Fitting a minibinder to the Spo0A C-terminal domain

A surface that mixes hydrocarbon, polar groups and charge poses a chemical problem: a binder has to cover the greasy parts while compensating the polar groups it strips of water. The site here, on a Bacillota protein containing the C-terminal domain of sporulation initiation factor Spo0A, was such a mixture, spread over helices and loops. The binder was a 63-residue minibinder. All structures and changes in binding came from computation on predicted interfaces, and none was measured.

Target sequence: MDRLSGMLLDMGITPDLKGFECIKIGVSMLVAKKTEYTSMTKDLYPDIAKITGTTSSGVERSIRYARKKAIAQDHGEIYETIGVSPYTTNLSNVQFLHCIAYRIIQKEREERS

Starting binder: MLAEQYRRVISSFLNWMLEEYGGSKEVRKYVKKARKLIKNADVDELSKIGDEVLQFIDEFERQ

Backbone model:
């Protein structure tokens, strides 16, 4: 099981949610992109939508639903997994995706040291 | 190196901040400063800057 899938499962986001695939693709694009995205919501969501066969709004809703489900069942797993408390911020989809991307990069660094 | 990956992810988030909150002088000033800081930052500094950027926007949105 890859690290990103494990992180999502740790936060309670399971593969049966449409947002699982959307988050995996979005975070993978953020981590792998050689150039920065200029507009995350205008560039990133359409790119995810093309891959998943849906619309940009459908991507947004799928990620939002998965994020809200994770927050509703949270007992500290979100903070432990991505280092941001969902109770002290209005964690947006874009913030959520970037936090996961930050953690993936940090874990890659720790393993190579 | 992971430093360039960090820099790109932080820069992408800063671009989002300007798109959403670029009408705010406070946000524009912060983004300008953060862009300068990440150019020469090592991987440890970038990790800290990433966390600080998230803290900044959280506090800004609470106003």
């Amino acid at each position: 099981m890859d690290r990103l899938s494990g992180m999502l499962l740790d936060m309670g986001i399971t593969p049966d949610l449409k947002g699982f695939e959307c988050i995996k693709i979005g975070v993978s694009m953020l981590v792998a992109k050689k150039t920065e995205y200029t507009s995350m919501t205008k560039d990133l969501y359409p790119d995810i939508a093309k891959i998943t066969g849906t619309t940009s709004s459908g991507v947004e809703r799928s990620i939002r639903y998965a994020r809200k489900k994770a927050i509703a069942q949270d007992h500290g797993e979100i903070y432990e997994t991505i280092g941001v408390s969902p109770y002290t911020t209005n964690l947006s989809n874009v913030q959520f995706l970037h936090c996961i991307a930050y953690r993936i990069i940090q874990k890659e660094r720790e393993e190579r040291s | 190196m992971l430093a360039e990956q960090y820099r790109r992810v932080i820069s992408s988030f800063l671009n989002w901040m300007l798109e959403e909150y670029g009408g705010s002088k406070e946000v524009r000033k912060y983004v300008k400063k953060a862009r300068k800081l990440i150019k020469n930052a090592d991987v440890d500094e970038l990790s800290k800057i990433g966390d600080e950027v998230l803290q900044f926007i959280d506090e800004f949105e609470r106003q």

Each mutant was made from the best design so far, called the reference, and compared with it.

In predicted binding, the L54F mutant was improved. The starting design could not be placed reliably on the target, so Leu54 offered no contacts for comparison. Phe54, on binder helix 3, lay against the target's His98, Cys99 and Tyr102. The broader aromatic side chain probably suited this ring-rich patch, and it was carried forward.

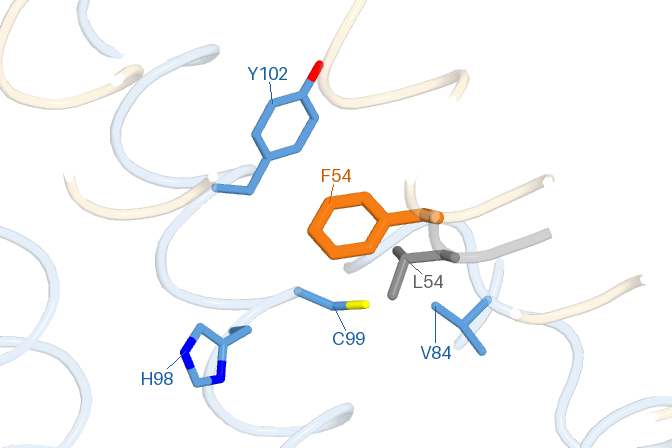
L54F, with the old side chain in gray, the new in orange, and target residues Val84, His98, Cys99 and Tyr102 in blue. In every panel, a dashed line is a polar contact in that particular model; only those that persist from model to model count as bonds in the text.

With V43W, the binder was expected to hold the target about as strongly. Val43 on helix 3 touched the target's Arg109, and tryptophan reached Ile105 and Gln106 as well. Other contacts came and went, the losses including binder Asp44's salt bridge to target Arg109, so the changes may have cancelled. Valine stayed.

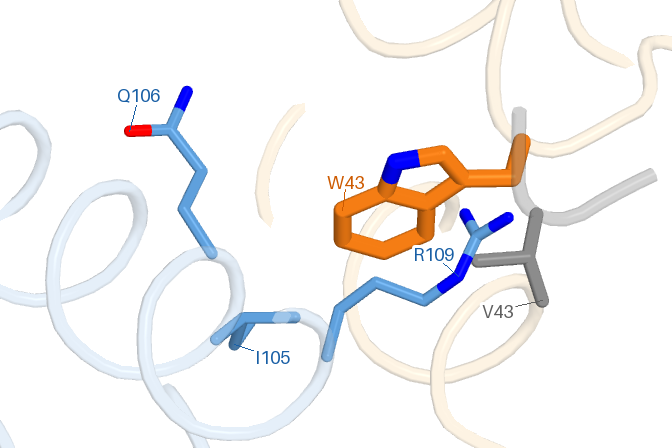
V43W beside target Ile105, Gln106 and Arg109.

For E61Q, the computed consequence was better binding. Both side chains, on helix 3, hydrogen-bonded to the target's Gln95, so the contacts did not explain the gain. A neutral amide may simply have been cheaper to withdraw from water than a carboxylate. Gln61 joined the reference.

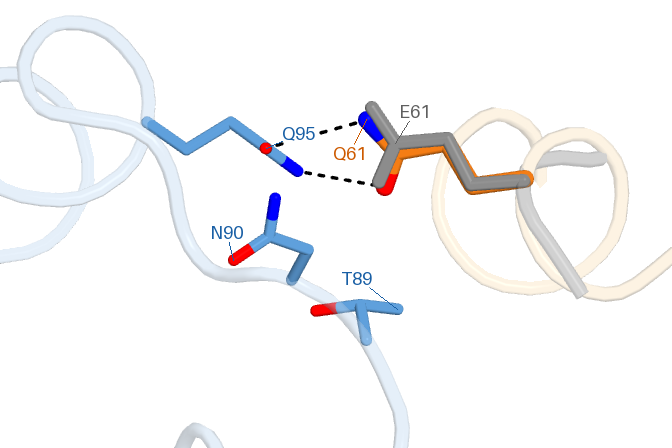
E61Q with target Thr89, Asn90 and Gln95.

Carrying E19N, the modelled complex appeared less stable than the reference. Glu19 on binder helix 1 had rested on the target's Ser39 and hydrogen-bonded to it. The shorter asparagine bonded to the backbone of neighbouring Thr38 instead, and new packing by binder Gln5 and Arg8 evidently did not compensate.

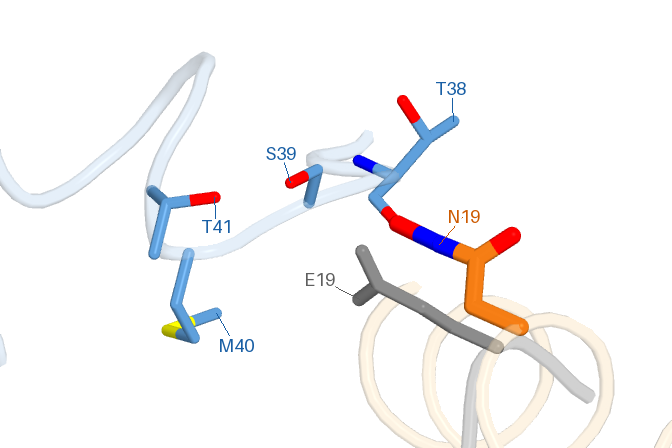
E19N near target Thr38, Ser39, Met40 and Thr41.

Relative to the reference, predicted binding deteriorated with L2M. Leu2 on helix 1 nestled against the target's Glu108, Arg109 and Arg112. Methionine exchanged Arg112 for Ile105, and binder Ser47 lost its hydrogen bond to target Arg109. Branched leucine perhaps fitted the hydrocarbon stems of those charged residues better.

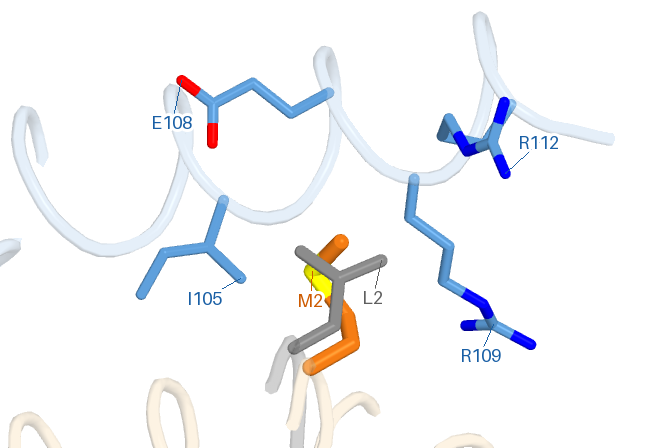
L2M among target Ile105, Glu108, Arg109 and Arg112.

The M1Y mutant was impaired in computed binding. Neither methionine nor tyrosine made a lasting contact with the target from the binder's terminal loop, so the interface offered no explanation.

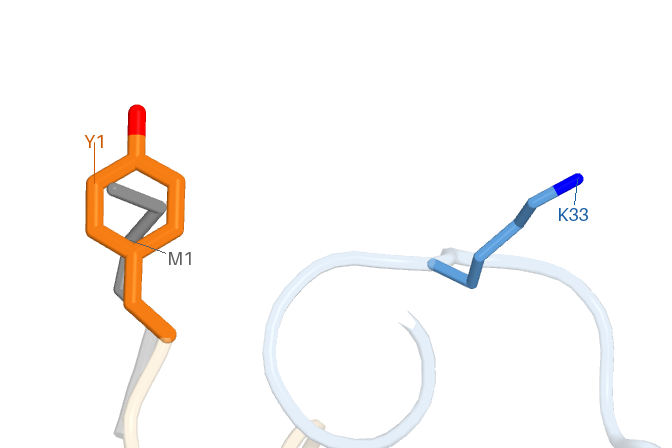
M1Y shown with target Lys33.

Given Q61L, the binder was predicted to bind less strongly. Leucine touched the target's Asn90 but could not replace glutamine's hydrogen bond to Gln95, and binder Asp51 stopped packing against target Tyr102. The position seemed to call for a polar tip.

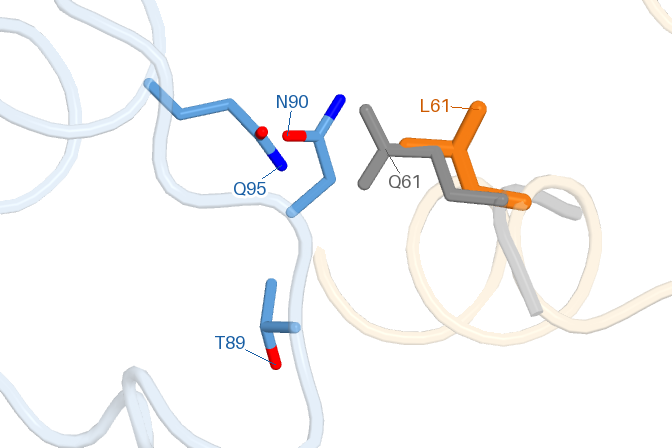
Q61L beside target Thr89, Asn90 and Gln95.

The modelled effect of D44S was weaker binding. Asp44 on helix 3 had formed a salt bridge with the target's Arg109, which the small, neutral serine only grazed. Binder Leu2 also lost target Glu108, and binder Ser47 its bond to Arg109, suggesting that the charge pair organized this corner.

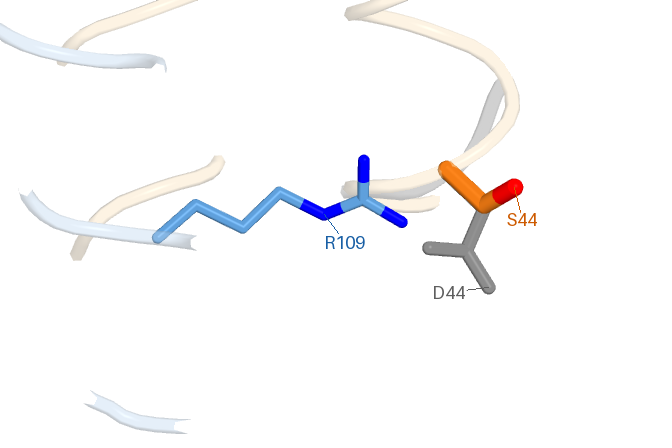
D44S with target Arg109.

With L2K, the predicted complex looked less stable than the reference. Lysine found no settled partner where leucine had covered the target's Glu108, Arg109 and Arg112, and that lost packing was the likely cost. Elsewhere, binder Ile10 gained target Tyr102, while binder Ser47 lost its bond to Arg109.

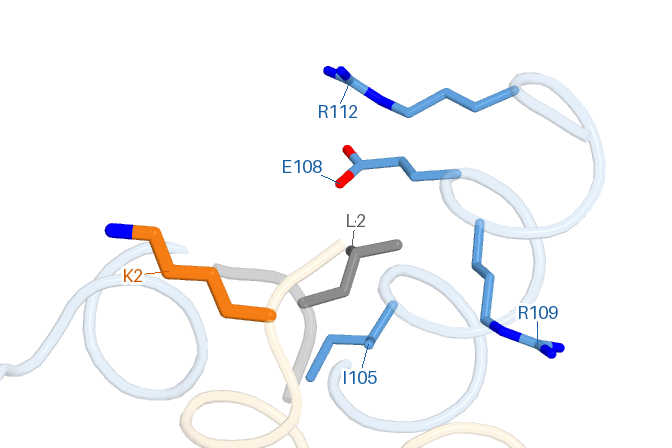
L2K shown with target Ile105, Glu108, Arg109 and Arg112.

Against the reference, computed binding declined with R8K. On binder helix 1, lysine preserved arginine's packing and backbone hydrogen bond at the target's Lys33 but no longer touched Thr35. Since the charge was the same, the broad guanidinium group probably mattered for its coverage of this loop.

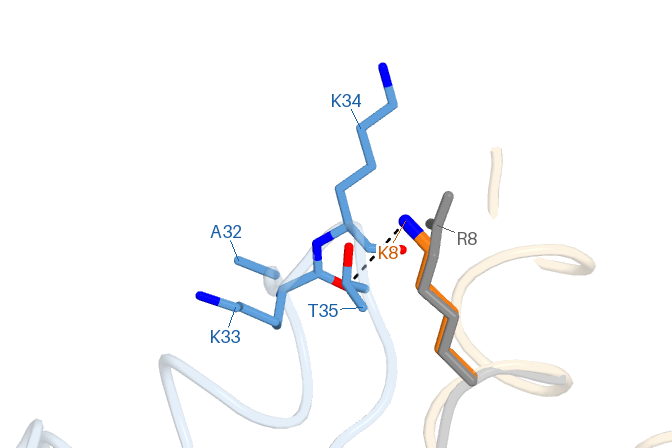
R8K near target Ala32, Lys33, Lys34 and Thr35.

As for predicted binding, the E19R mutant was essentially unchanged, and Glu19 stayed. Arginine traded the target's Ser39 for a hydrogen bond to the Thr38 backbone, and binder Gln5 gained target Val31. Asparagine had made the same trade and fared worse, so losing Ser39 could not alone explain that result. Side-chain length may have counted.

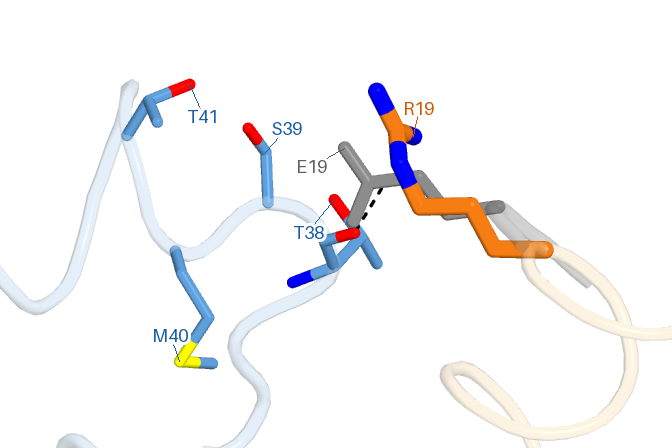
E19R beside target Thr38, Ser39, Met40 and Thr41.

After R8E, the binder was expected to hold less tightly. Glutamate still touched the target's Lys33, but left Thr35 and shifted its backbone hydrogen bond to Lys34, against which it also packed. Binder Asn15 and Ser47 lost their bonds to the target's Tyr37 backbone and Arg109, respectively. Any attraction to the lysines apparently failed to repay these losses.

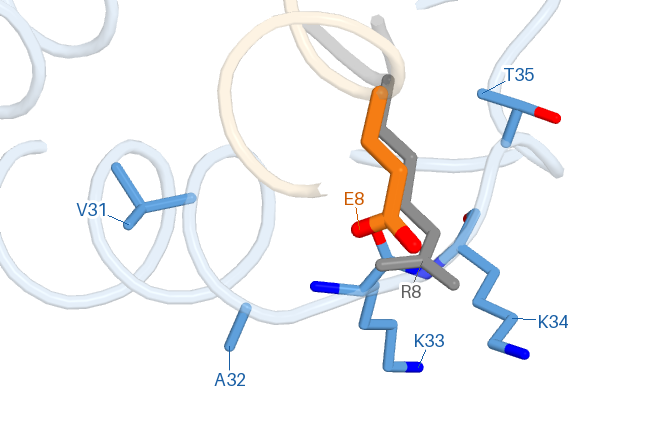
R8E with the target stretch from Val31 to Thr35.

For S47T, the prediction was that binding worsened. Like serine, threonine on helix 3 hydrogen-bonded to the target's Arg109 and, through its own backbone, to Tyr102. Binder Tyr6 gained a bond to the target's Gln106 backbone, but binder Asp51 lost its packing and backbone bond with Tyr102, and binder Leu2 lost target Glu108. The extra methyl may have nudged the helix aside.

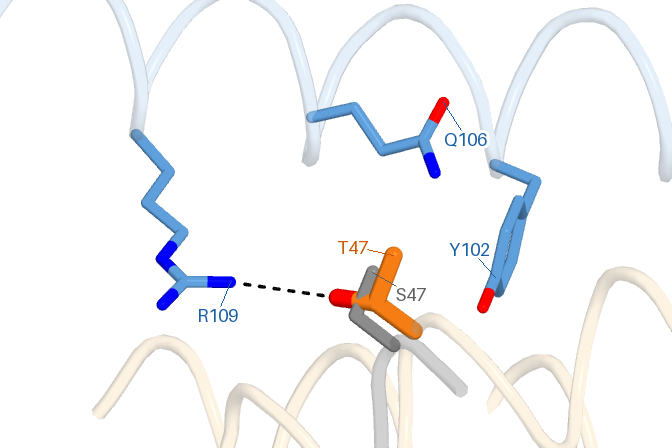
S47T among target Tyr102, Gln106 and Arg109.

Bearing D58Q, the modelled complex appeared more stable and became the reference. Both residues, on helix 3, leaned on the target's Thr89, where a longer, neutral side chain was plausibly easier to accommodate. Binder Ser47 lost its bond to target Arg109 here too, which made that loss a poor explanation for the earlier setbacks.

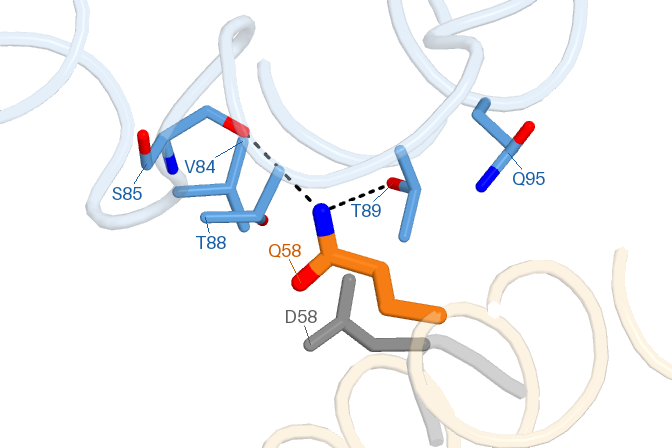
D58Q near target Val84, Ser85, Thr88, Thr89 and Gln95.

Compared with this reference, predicted binding fell with Q5E. Glutamate on helix 1 kept glutamine's contact with the target's Ile105 and added Val31, but brought a negative charge close to Glu108. Repulsion was the likely penalty, although binder Arg8 also lost touch with target Thr35.

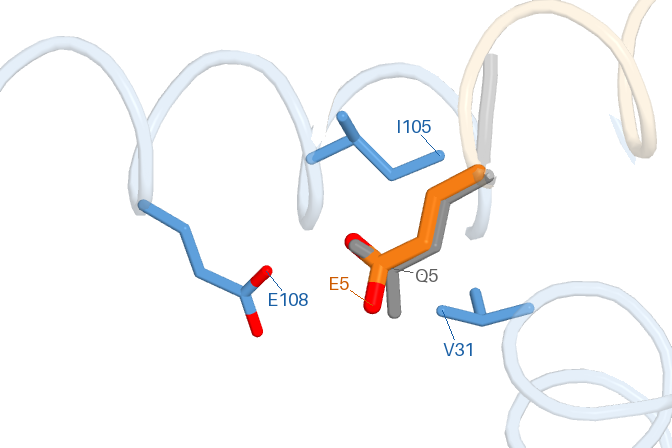
Q5E beside target Val31, Ile105 and Glu108.

In computed binding, the L2K mutant, now made with Gln58 present, was severely impaired. This time lysine formed a salt bridge with the target's Glu108, but it sat near positive Arg112 and gave up leucine's packing. Those costs seemingly outweighed both the bridge and a new bond from binder Gln5 to the target's Val31 backbone.

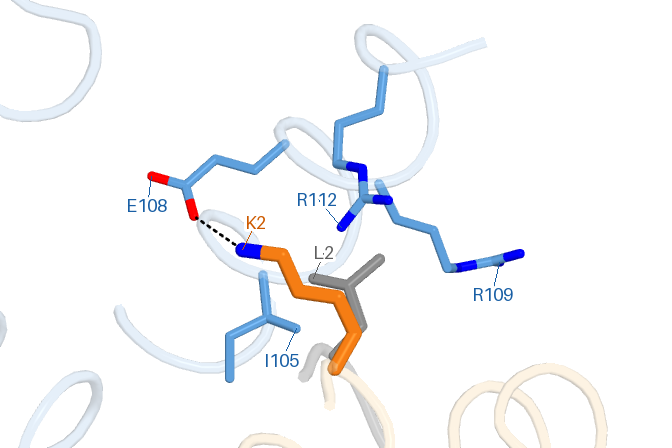
L2K among target Ile105, Glu108, Arg109 and Arg112.

With S11G, the binder was predicted to bind more strongly, and the substitution was kept. Ser11 on helix 1 had pressed against the target's Glu36, which glycine hardly reached. Meanwhile, binder Tyr6 gained a hydrogen bond to target Gln106, and binder Ser47 settled against target Arg109. Glycine usually costs helix stability, but removing the side chain may have let the binder seat better.

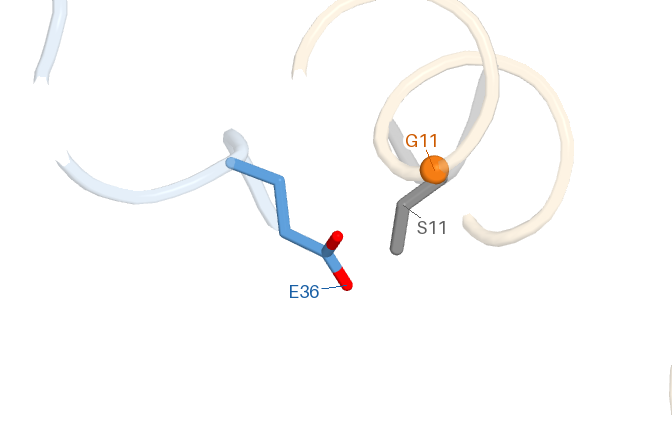
S11G with target Glu36.

Repeated on the Gly11 reference, Q5E had the computed effect of weakening binding. Glutamine and glutamate now both touched the target's Val31 and Ile105, and no contacts changed elsewhere. The carboxylate again lay near target Glu108, strengthening the case for repulsion.

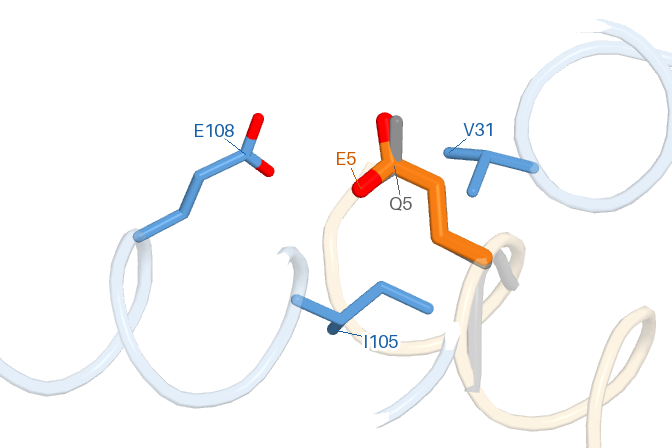
Q5E near target Val31, Ile105 and Glu108.

Carrying S12N, the predicted complex appeared far less stable than the reference. Ser12 on helix 1 had fitted against the target's His98 and hydrogen-bonded to it. Asparagine instead contacted target Tyr37 and bonded to its backbone. On helix 3, binder Gln58 and Gln61 picked up the target's Ser85 backbone and Thr89, while binder Ser47 lost a bond to target Gln106. The larger residue probably did not fit beside His98 and shifted the binder.

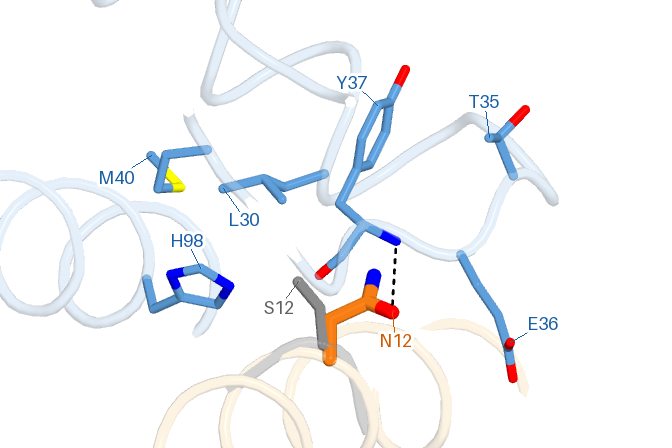
S12N among target Leu30, Thr35, Glu36, Tyr37, Met40 and His98.

The best design combined L54F, E61Q, D58Q and S11G. Its predicted binding was far better than that of the start, and its interface was modelled with confidence.

Final binder: MLAEQYRRVIGSFLNWMLEEYGGSKEVRKYVKKARKLIKNADVDELSKIGDEVFQFIQEFQRQ

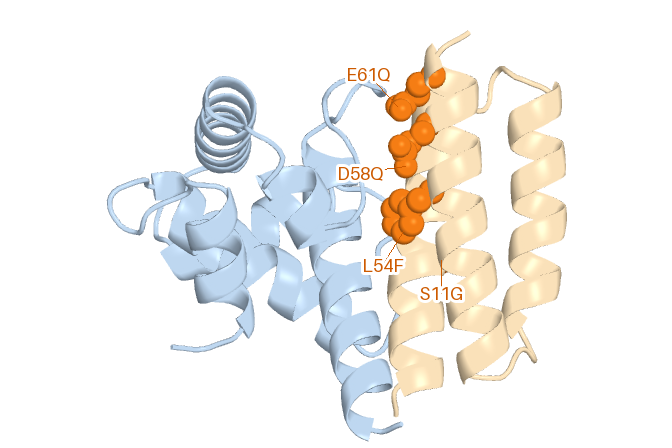
The final complex, with the target in pale blue, the binder in pale orange and side chains that differ from the start as orange spheres.

The predictions favored a binder whose helices 1 and 3 gathered around the target helix bearing His98 and Tyr102. An aromatic residue at binder position 54 served that centre, alongside Tyr6, Val9, Phe13, Trp16 and Asp51, which were never varied. Near the target's Arg109, the preference was for leucine at binder position 2 and an acid at 44. Toward the target's loops, it was for arginine at binder position 8, a long polar residue at 19, and neutral glutamines at 58 and 61, the latter bonding to target Gln95.

The predictions also favored small residues at binder positions 11, 12 and 47: glycine at the first and serine at the others. They argued against added bulk at 12 or 47, lysine or methionine at 2, an acid at 5 or 8, and leucine at 61. Extra contact, as with tryptophan at 43, brought no clear predicted gain when existing interactions were lost along the way.